# Fitting a minibinder to the helices and strands of a PilZ protein

An aspartate on one of the target's strands keeps unusual company: a methionine and a tyrosine from the binder press against it, while a binder glutamate brings a like charge close by. The target is a PilZ domain-containing protein from Desulfobacteraceae, and its partner is a 79-residue minibinder with three helices.

Target: MDKLQLIKEILNTDAQTDKKISQLIRAAKVCGPDCEKVIQIDERENTRKPVSLRVNINTGKERIMARVEDVSLCGAFINTEKKVHRGEQLAVRLISSTGEEFDFISEVVRVEKSGFGVLIKSISPFQEERFRQFVKQL

Starting binder: HEEEEEDEKDFELLLEAFEKLKEKIKKAKREKGSSDEIEDLKETLRYIFMVFYELMNMNPLDPSPYEEEFAEFLEALNQ

The two are predicted to dock like this:
């Protein structure tokens, strides 16, 4: 199914609304790794790979250039002195050592002195398999 | 040419979707809708934005010329 056709179907849904939109997306999407995101910390610990990679972040109010200290299929830890709040959602571009770019929307789930941990909420559907292979090869 | 015209139609469709979802989230929060209901809307918004992001080849450090749309998207997610 063309992704734009799915969006057109969503737009044709009148005011009823929230559940119907979610049902349309779930029914039309055969999700890659994973339409379902695990928000809990423990899976991130089990699959985290230590790295030192550049990351570009946009909070909607400011732009942050930082480094990722570890990454998994579900999240990352970002080393920065910039202050963010738990629950805040951010646009993220992770840049691999070969210059490969991975774009996702993340939620801040942990704040520490040296930075913050994020859970990946959405990854570009055009990049999902490349990201999985990238993390696997770390 | 023909590909350019089709991109413009896709762009307008995505902008319309952004506006409708943004208003639905605002309405749901105003009417104290359930957190599941609001999260479902936000999932849809994230999906549409990721399609838009890819089609327009955005850069989060410099989302020009879509700075306003980018900021409004994140604002809607963070409300």
């Amino acid at each position: 199914m063309d992704k734009l056709q799915l969006i057109k179907e969503i737009l044709n849904t009148d005011a009823q609304t929230d559940k119907k939109i979610s049902q349309l997306i779930r029914a039309a999407k055969v999700c890659g790794p994973d339409c379902e995101k695990v928000i809990q910390i423990d899976e991130r610990e089990n699959t985290r790979k230590p790295v030192s990679l550049r990351v570009n972040i946009n909070t909607g109010k400011e732009r942050i250039m930082a480094r990722v200290e570890d990454v998994s299929l579900c999240g990352a830890f970002i080393n920065t002195e910039k202050k963010v709040h738990r629950g805040e959602q951010l646009a993220v571009r992770l840049i691999s050592s070969t210059g490969e770019e991975f774009d996702f929307i993340s939620e801040v789930v942990r704040v520490e002195k040296s930075g913050f941990g994020v859970l990946i909420k959405s990854i570009s559907p055009f990049q999902e398999e490349r990201f999985r292979q990238f993390v696997k090869q770390l | 040419h023909e590909e350019e015209e089709e991109d413009e139609k896709d762009f307008e469709l995505l902008l319309e979707a952004f506006e409708k979802l943004k208003e639905k989230i605002k309405k749901a929060k105003r009417e104290k809708g359930s957190s599941d209901e609001i999260e479902d809307l936000k999932e849809t918004l994230r999906y549409i934005f990721m399609v838009f992001y890819e089609l327009m080849n955005m850069n989060p450090l410099d989302p020009s010329p879509y700075e306003e749309e980018f900021a409004e998207f994140l604002e809607a997610l963070n409300q």

A script picks the swaps, always applying them to the best design so far. All structures and binding changes here are computed predictions, not lab measurements.

## Along helices 1 and 2

Q: Do Arg46 to Phe and Ile48 to Val make this a weaker binder? In helix 2, Arg46 hydrogen-bonds to target Gln89 and lies against Ile105, Lys121 and Ser122. Ile48 touches target Ile7.

A: Yes, far weaker in the prediction. The variant has no reliable placement, so its contacts cannot tell us which swap is responsible.

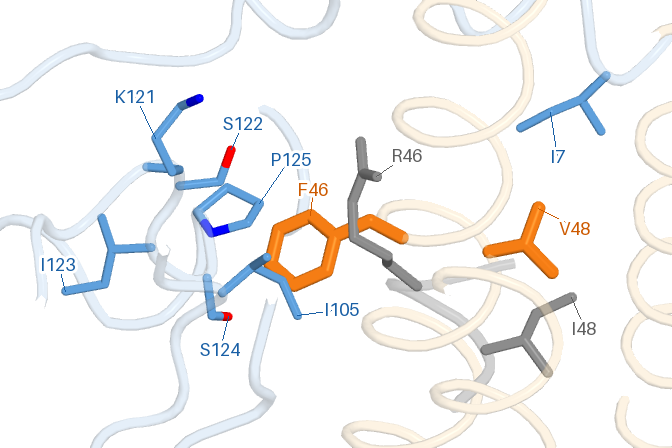
Arg46 to Phe and Ile48 to Val near target Ile7, Ile105 and Lys121, with old side chains gray, new ones orange and target residues blue. Throughout, dashed lines are the polar contacts of just the one model drawn; the text counts only contacts that most of the models share.

Q: Is Leu21 to Met with Glu75 to Lys better, worse or the same? Leu21, in helix 1, grazes target Ile21, while Glu75, in helix 3, has no lasting contact.

A: Predicted binding is far better, and both swaps carry forward. Met21 meets target Ile10, binder Lys20 hydrogen-bonds to that residue's backbone, and binder Lys24 gains a salt bridge with target Asp18. Flexible methionine may seat helix 1 more snugly, though Lys75, still without a partner, could help indirectly.

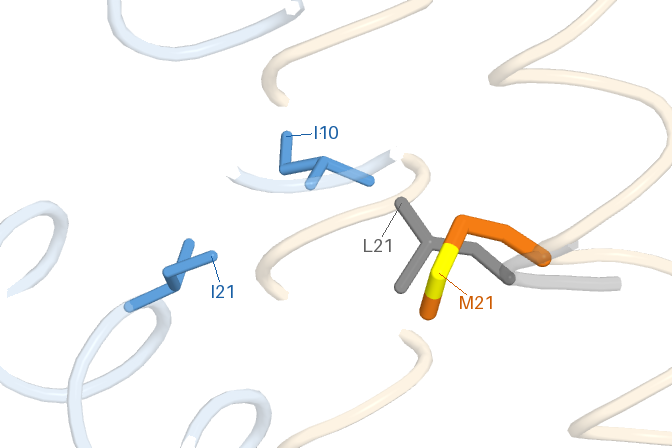
Leu21 to Met beside target Ile10 and Ile21.

Q: What do Lys24 to Leu and Leu77 to Gln do to affinity? Lys24 pairs with target Asp18 and hydrogen-bonds to Thr13. Leu77, in helix 3, rests on target Gln89.

A: They sharply lower predicted affinity. Gln77 still touches target Gln89, but Leu24 only brushes target Ile21. Leucine cannot make lysine's polar contacts, a likely cost.

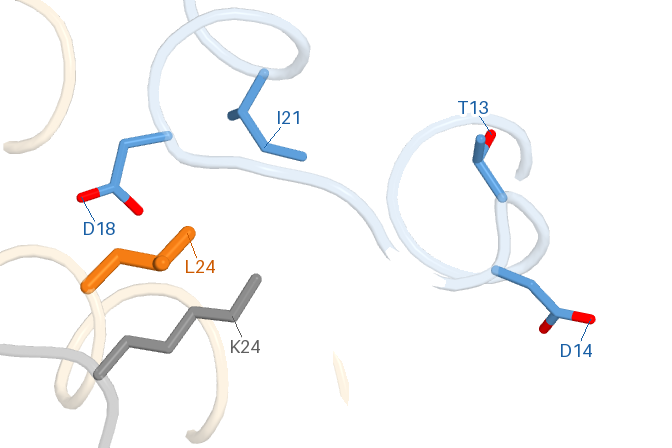
Lys24 to Leu near target Thr13, Asp18 and Ile21.

## Around the loop and the target's strands

Q: Phe49 to Asp with Leu61 to Asp: keep or toss? Phe49, in helix 2, covers target Ile105. Leu61, in the loop, touches target Asn56, Arg63 and Met65, and its backbone hydrogen-bonds to Arg63.

A: Toss; modelled binding is far worse, with no dependable complex. Burying a charge where a nonpolar side chain sat is costly, which could explain trouble at either position.

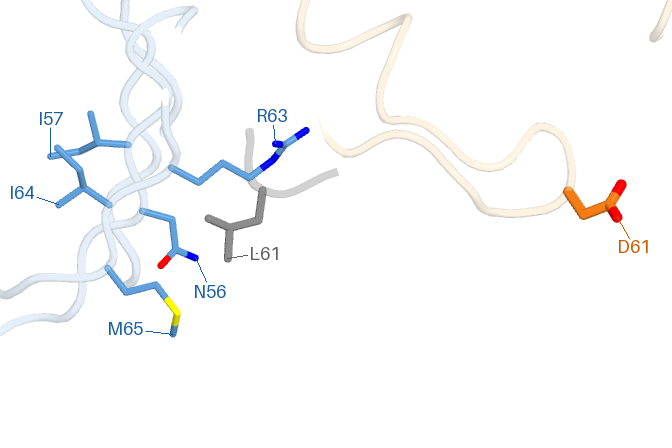
Leu61 to Asp, laid onto the earlier pose, near target Asn56, Arg63 and Met65.

Q: Do Lys24 to Arg and Met58 to Glu weaken binding? Lys24 engages target Thr13 and Asp18, and the backbone of loop residue Met58 hydrogen-bonds to target Arg93.

A: Yes, the variant is predicted to be weaker. Arg24 keeps the salt bridge and bonds to target Thr13's backbone, while Glu58 keeps its backbone bond, so local contacts don't explain the drop. Elsewhere, binder Tyr53 loses its hydrogen bond to target Asp103.

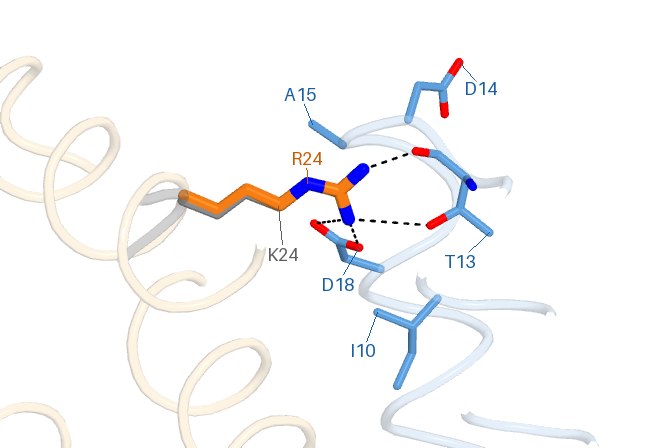
Lys24 to Arg beside target Thr13 and Asp18.

Q: How does Tyr53 to Trp with Ala71 to Phe compare with the best design so far? Tyr53, in helix 2, touches and hydrogen-bonds to target Asp103. Ala71, in helix 3, has no consistent partner.

A: It is predicted to bind better, and both swaps carry forward. Trp53 spans target Ala91, Val92 and Asp103, and Phe71 reaches target Gly60. The added aromatic surface probably outweighs the lost hydrogen bond, though neither swap can be credited alone.

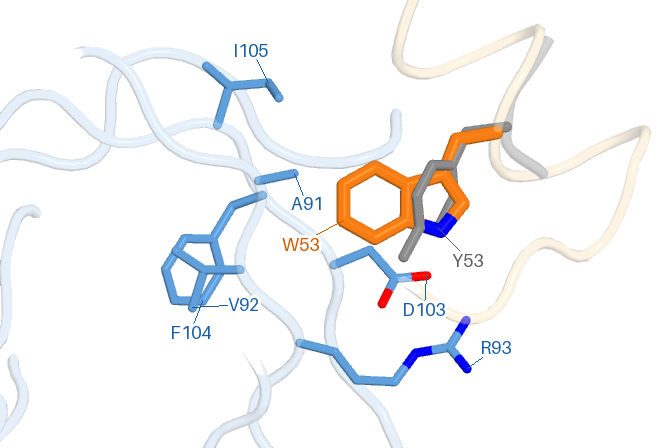
Tyr53 to Trp over target Ala91, Val92 and Asp103.

Q: What happens to affinity with Leu13 to Asn and Pro60 to Trp? Leu13, in helix 1, lies against target Ile7, Lys8 and Leu11. Pro60, in the loop, touches target Asn56 and Arg93, with a backbone hydrogen bond to Asn58.

A: Computed affinity falls. The binder shifts, Asn13 merely skims target Leu11, and Trp60 finds no stable contact. Asparagine may be too polar for its patch, and tryptophan may disturb a loop shaped by proline.

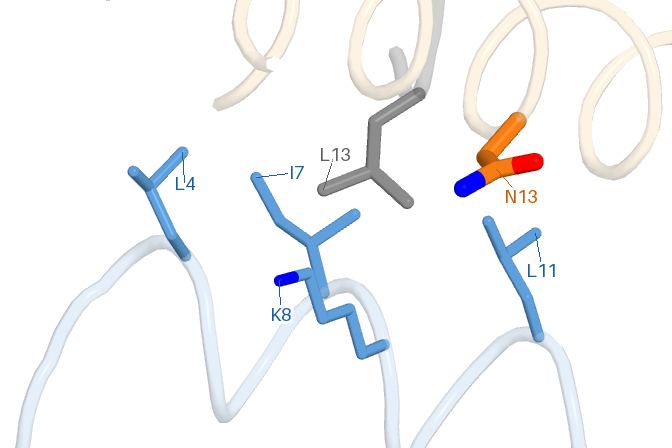
Leu13 to Asn facing target Ile7, Lys8 and Leu11.

## The charged side chains of helix 2

Q: Arg46 to Val with Phe70 to Ser: keep or toss? Arg46 stretches across target Gln89, Ile105, Lys121 and Ser122. Phe70, in helix 3, covers target Asn58 and Ala91.

A: Toss; predicted binding worsens greatly. Val46 hardly reaches target Ile105 and Ser122, and Ser70 trades its packing for a hydrogen bond to target Asn58. Both shorter side chains probably leave gaps.

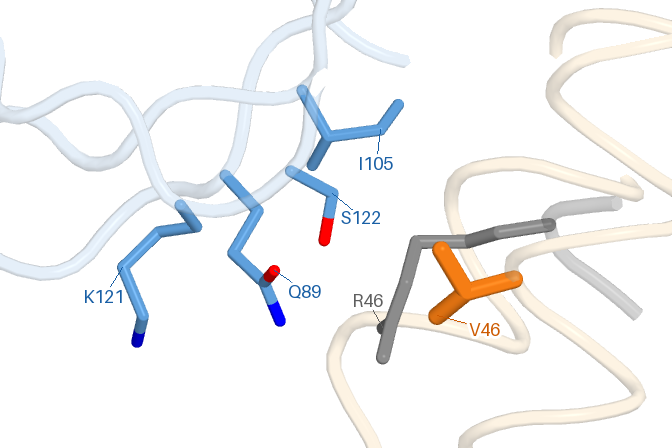
Arg46 to Val near target Gln89, Ile105 and Ser122.

Q: Would Glu43 to Trp and Ile48 to Tyr give a weaker binder? Glu43 touches target Ile25 and Arg26 and forms a salt bridge with Lys29. Ile48 sits against target Ile7 and Ile10.

A: Yes, a much weaker one is expected. Trp43 touches target Ile25 and Lys29 without the charge pairing, and Tyr48 meets target Ile10, Ile21 and Ile25. Binder Leu13 and Lys20 lose contacts, suggesting that the extra bulk unsettles helix 1.

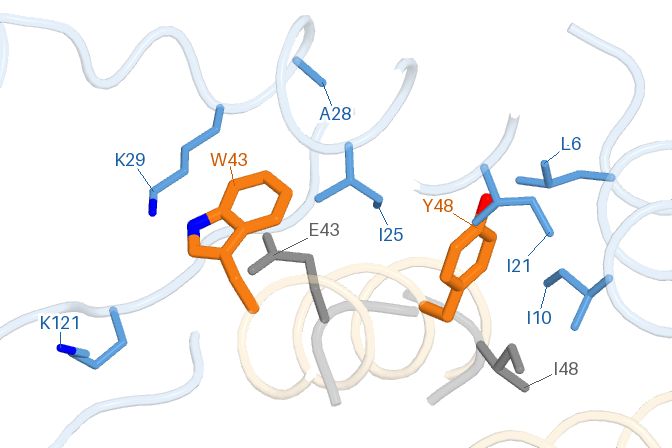
Glu43 to Trp and Ile48 to Tyr along target Ile10, Ile21, Ile25 and Lys29.

Q: Is Lys24 to Tyr with Glu39 to Lys better, worse or the same? Lys24 forms a salt bridge with target Asp18, as Glu39 does with target Lys121.

A: Worse, as modelled. Tyr24 leans on target Ile21, and Lys39 has no regular partner. Losing the salt bridges is the likeliest cause.

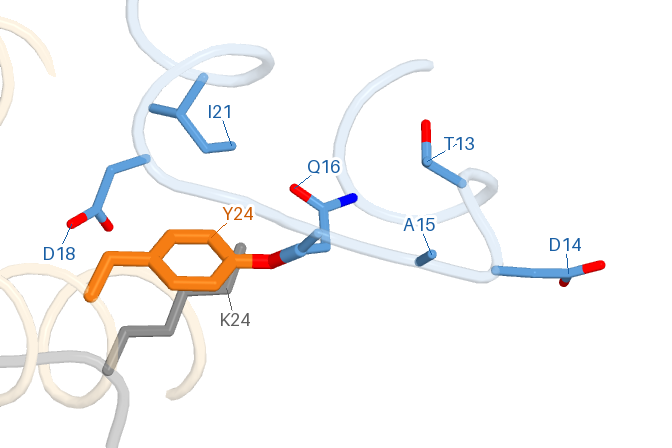
Lys24 to Tyr near target Asp18 and Ile21.

## The loop and its flanking helices

Q: What do Met50 to Leu and Pro60 to Gly do to affinity? Met50, in helix 2, nestles among target Asp103, Phe104, Ile105, Ile123 and Ser124. Pro60 meets target Asn56, Asn58 and Arg93.

A: Predicted affinity drops steeply, and the binder's position becomes uncertain. Branched leucine may fit poorly, or glycine may loosen the loop, but there are no trustworthy contacts to check.

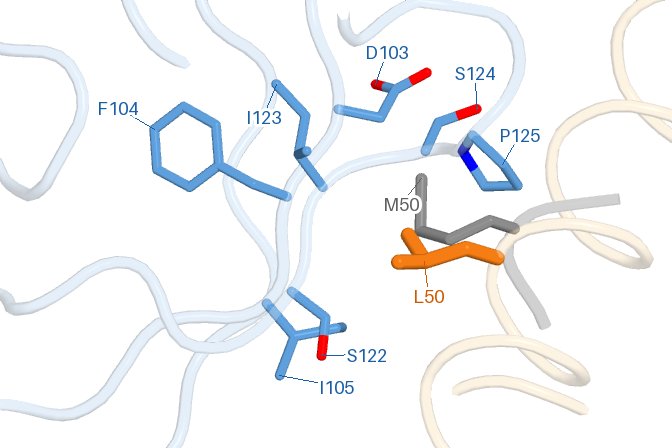
Met50 to Leu among target Asp103, Ile105 and Ile123.

Q: Glu54 to Leu with Leu77 to Ile: keep or toss? Glu54, in helix 2, hydrogen-bonds to target Ser124 and Gln127 and touches Phe126, close to the like-charged Asp103. Leu77 now only brushes target Gln89 and Ile105.

A: Toss; computed binding is far worse. Leu54 keeps only target Phe126, while Ile77 rests on target Gln89. Glutamate's hydrogen bonds may be worth more than relief from charge repulsion.

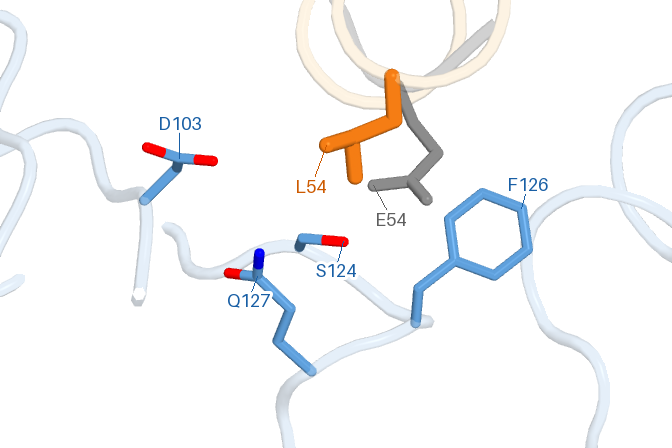
Glu54 to Leu near target Ser124, Phe126 and Gln127, with the old binder laid onto the new pose.

Q: Do Pro63 to Leu and Glu67 to Met weaken the binder? Pro63, in the loop, lightly touches target Asn58 and Arg63. Glu67, in helix 3, forms a salt bridge with that arginine.

A: Yes, the predicted loss is large, and no convincing bound arrangement emerges. A less rigid loop or the missing charge could be responsible, but both are guesses.

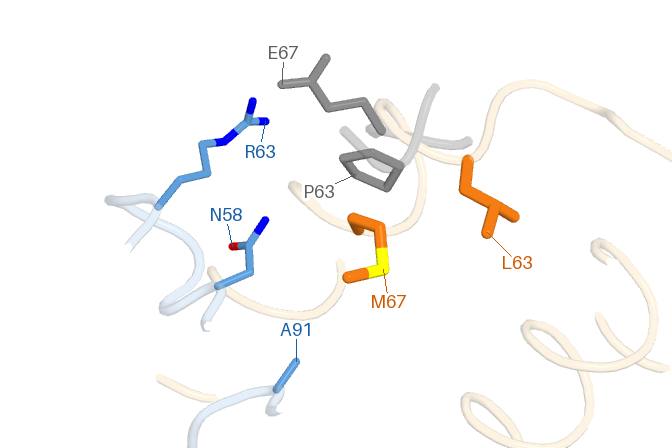
Pro63 to Leu and Glu67 to Met, laid onto the earlier pose, near target Asn58 and Arg63.

Q: Does Leu14 to Phe with Pro60 to Asp bind better, worse or the same? Leu14, in helix 1, touches target Ile7, and Pro60 sits by target Asn56, Asn58 and Arg93.

A: Far worse in the prediction, with no clear docking position. Every variant replacing Pro60 fares worse, hinting that its ring matters, although each also carries another swap.

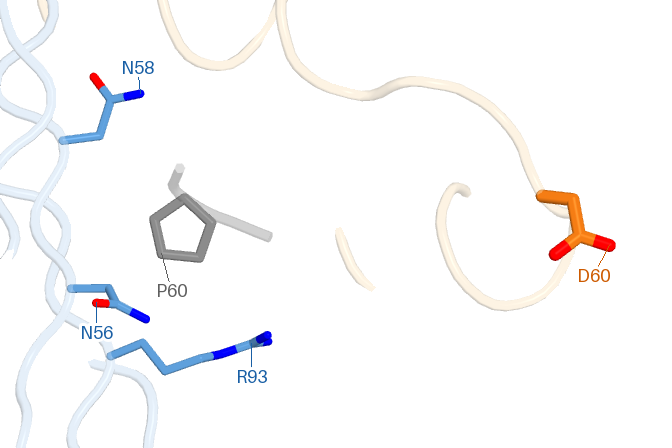
Pro60 to Asp, laid onto the earlier pose, beside target Asn56, Asn58 and Arg93.

Q: How do Arg46 to Leu and Tyr47 to Arg affect affinity? Arg46 links target Gln89, Ile105, Lys121 and Ser122. Its neighbor Tyr47 touches target Leu6, Ile7, Ile25 and Pro125.

A: They greatly lower modelled affinity. The binder shifts, Leu46 retains only target Lys121 and Ser122, and Arg47 pairs with target Glu128. That salt bridge apparently cannot repay the lost packing and hydrogen bond.

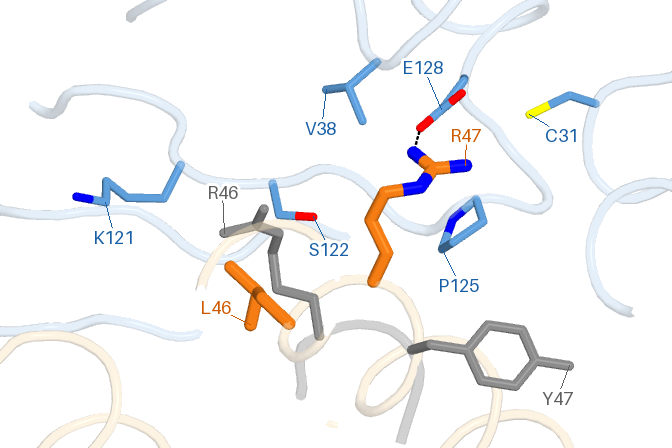
Arg46 to Leu and Tyr47 to Arg near target Lys121, Pro125 and Glu128, with the old binder laid onto the new pose.

Q: Trp53 to Met with Leu74 to Val: keep or toss? Trp53 covers target Ala91, Val92 and Asp103. Leu74, in helix 3, touches target Asn58, Gly60, Leu90 and Ala91.

A: Toss; predicted binding worsens. Met53 keeps only target Asp103, and Val74 only target Gly60. The smaller side chains probably cover too little of the strands.

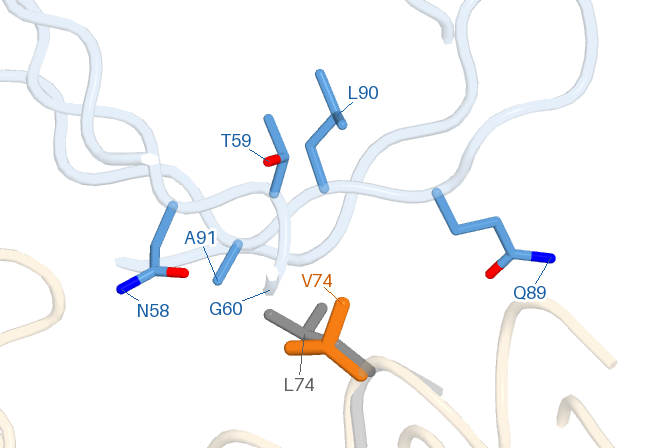
Leu74 to Val near target Asn58, Gly60, Leu90 and Ala91.

## The whole interface

The best design overall combines Leu21 to Met, Tyr53 to Trp, Ala71 to Phe and Glu75 to Lys. It is predicted to bind far better than the start, with a confidently modelled interface.

Final binder: HEEEEEDEKDFELLLEAFEKMKEKIKKAKREKGSSDEIEDLKETLRYIFMVFWELMNMNPLDPSPYEEEFFEFLKALNQ

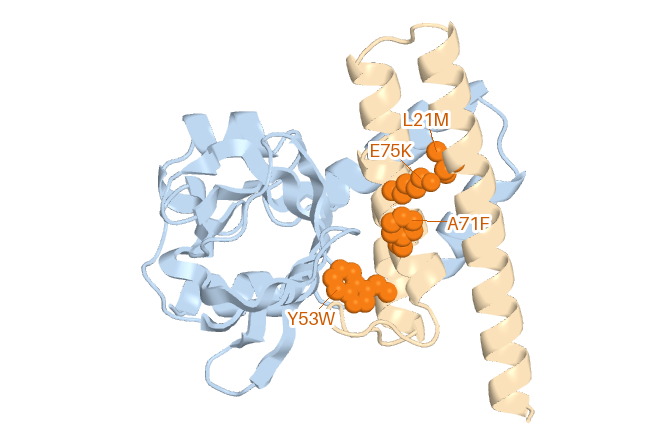
The final complex, with the target pale blue, the binder pale orange and side chains that differ from the start as orange spheres.

Because the swaps come in pairs, advice about any single position is an inference. Against the target's helices, the predictions favor hydrophobic packing from binder Leu13, Met21, Tyr47 and Ile48. Over its strands, they favor substantial nonpolar or aromatic side chains: binder Phe49, Met50, Trp53, Phe70 and Leu74, with Phe71 on an adjoining target loop. The binder's own loop does best with its prolines and Leu61 intact.

Around that packing, the predictions favor salt bridges from binder Lys24, Glu39, Glu43 and Glu67 to target Asp18, Lys121, Lys29 and Arg63, respectively. They also favor long hydrogen-bonding side chains at binder Arg46 and Glu54, despite like charges nearby. They disfavor putting charges on nonpolar patches, shrinking side chains over the strands, adding bulk at binder positions 43 and 48 together, and trading polar partnerships for grease.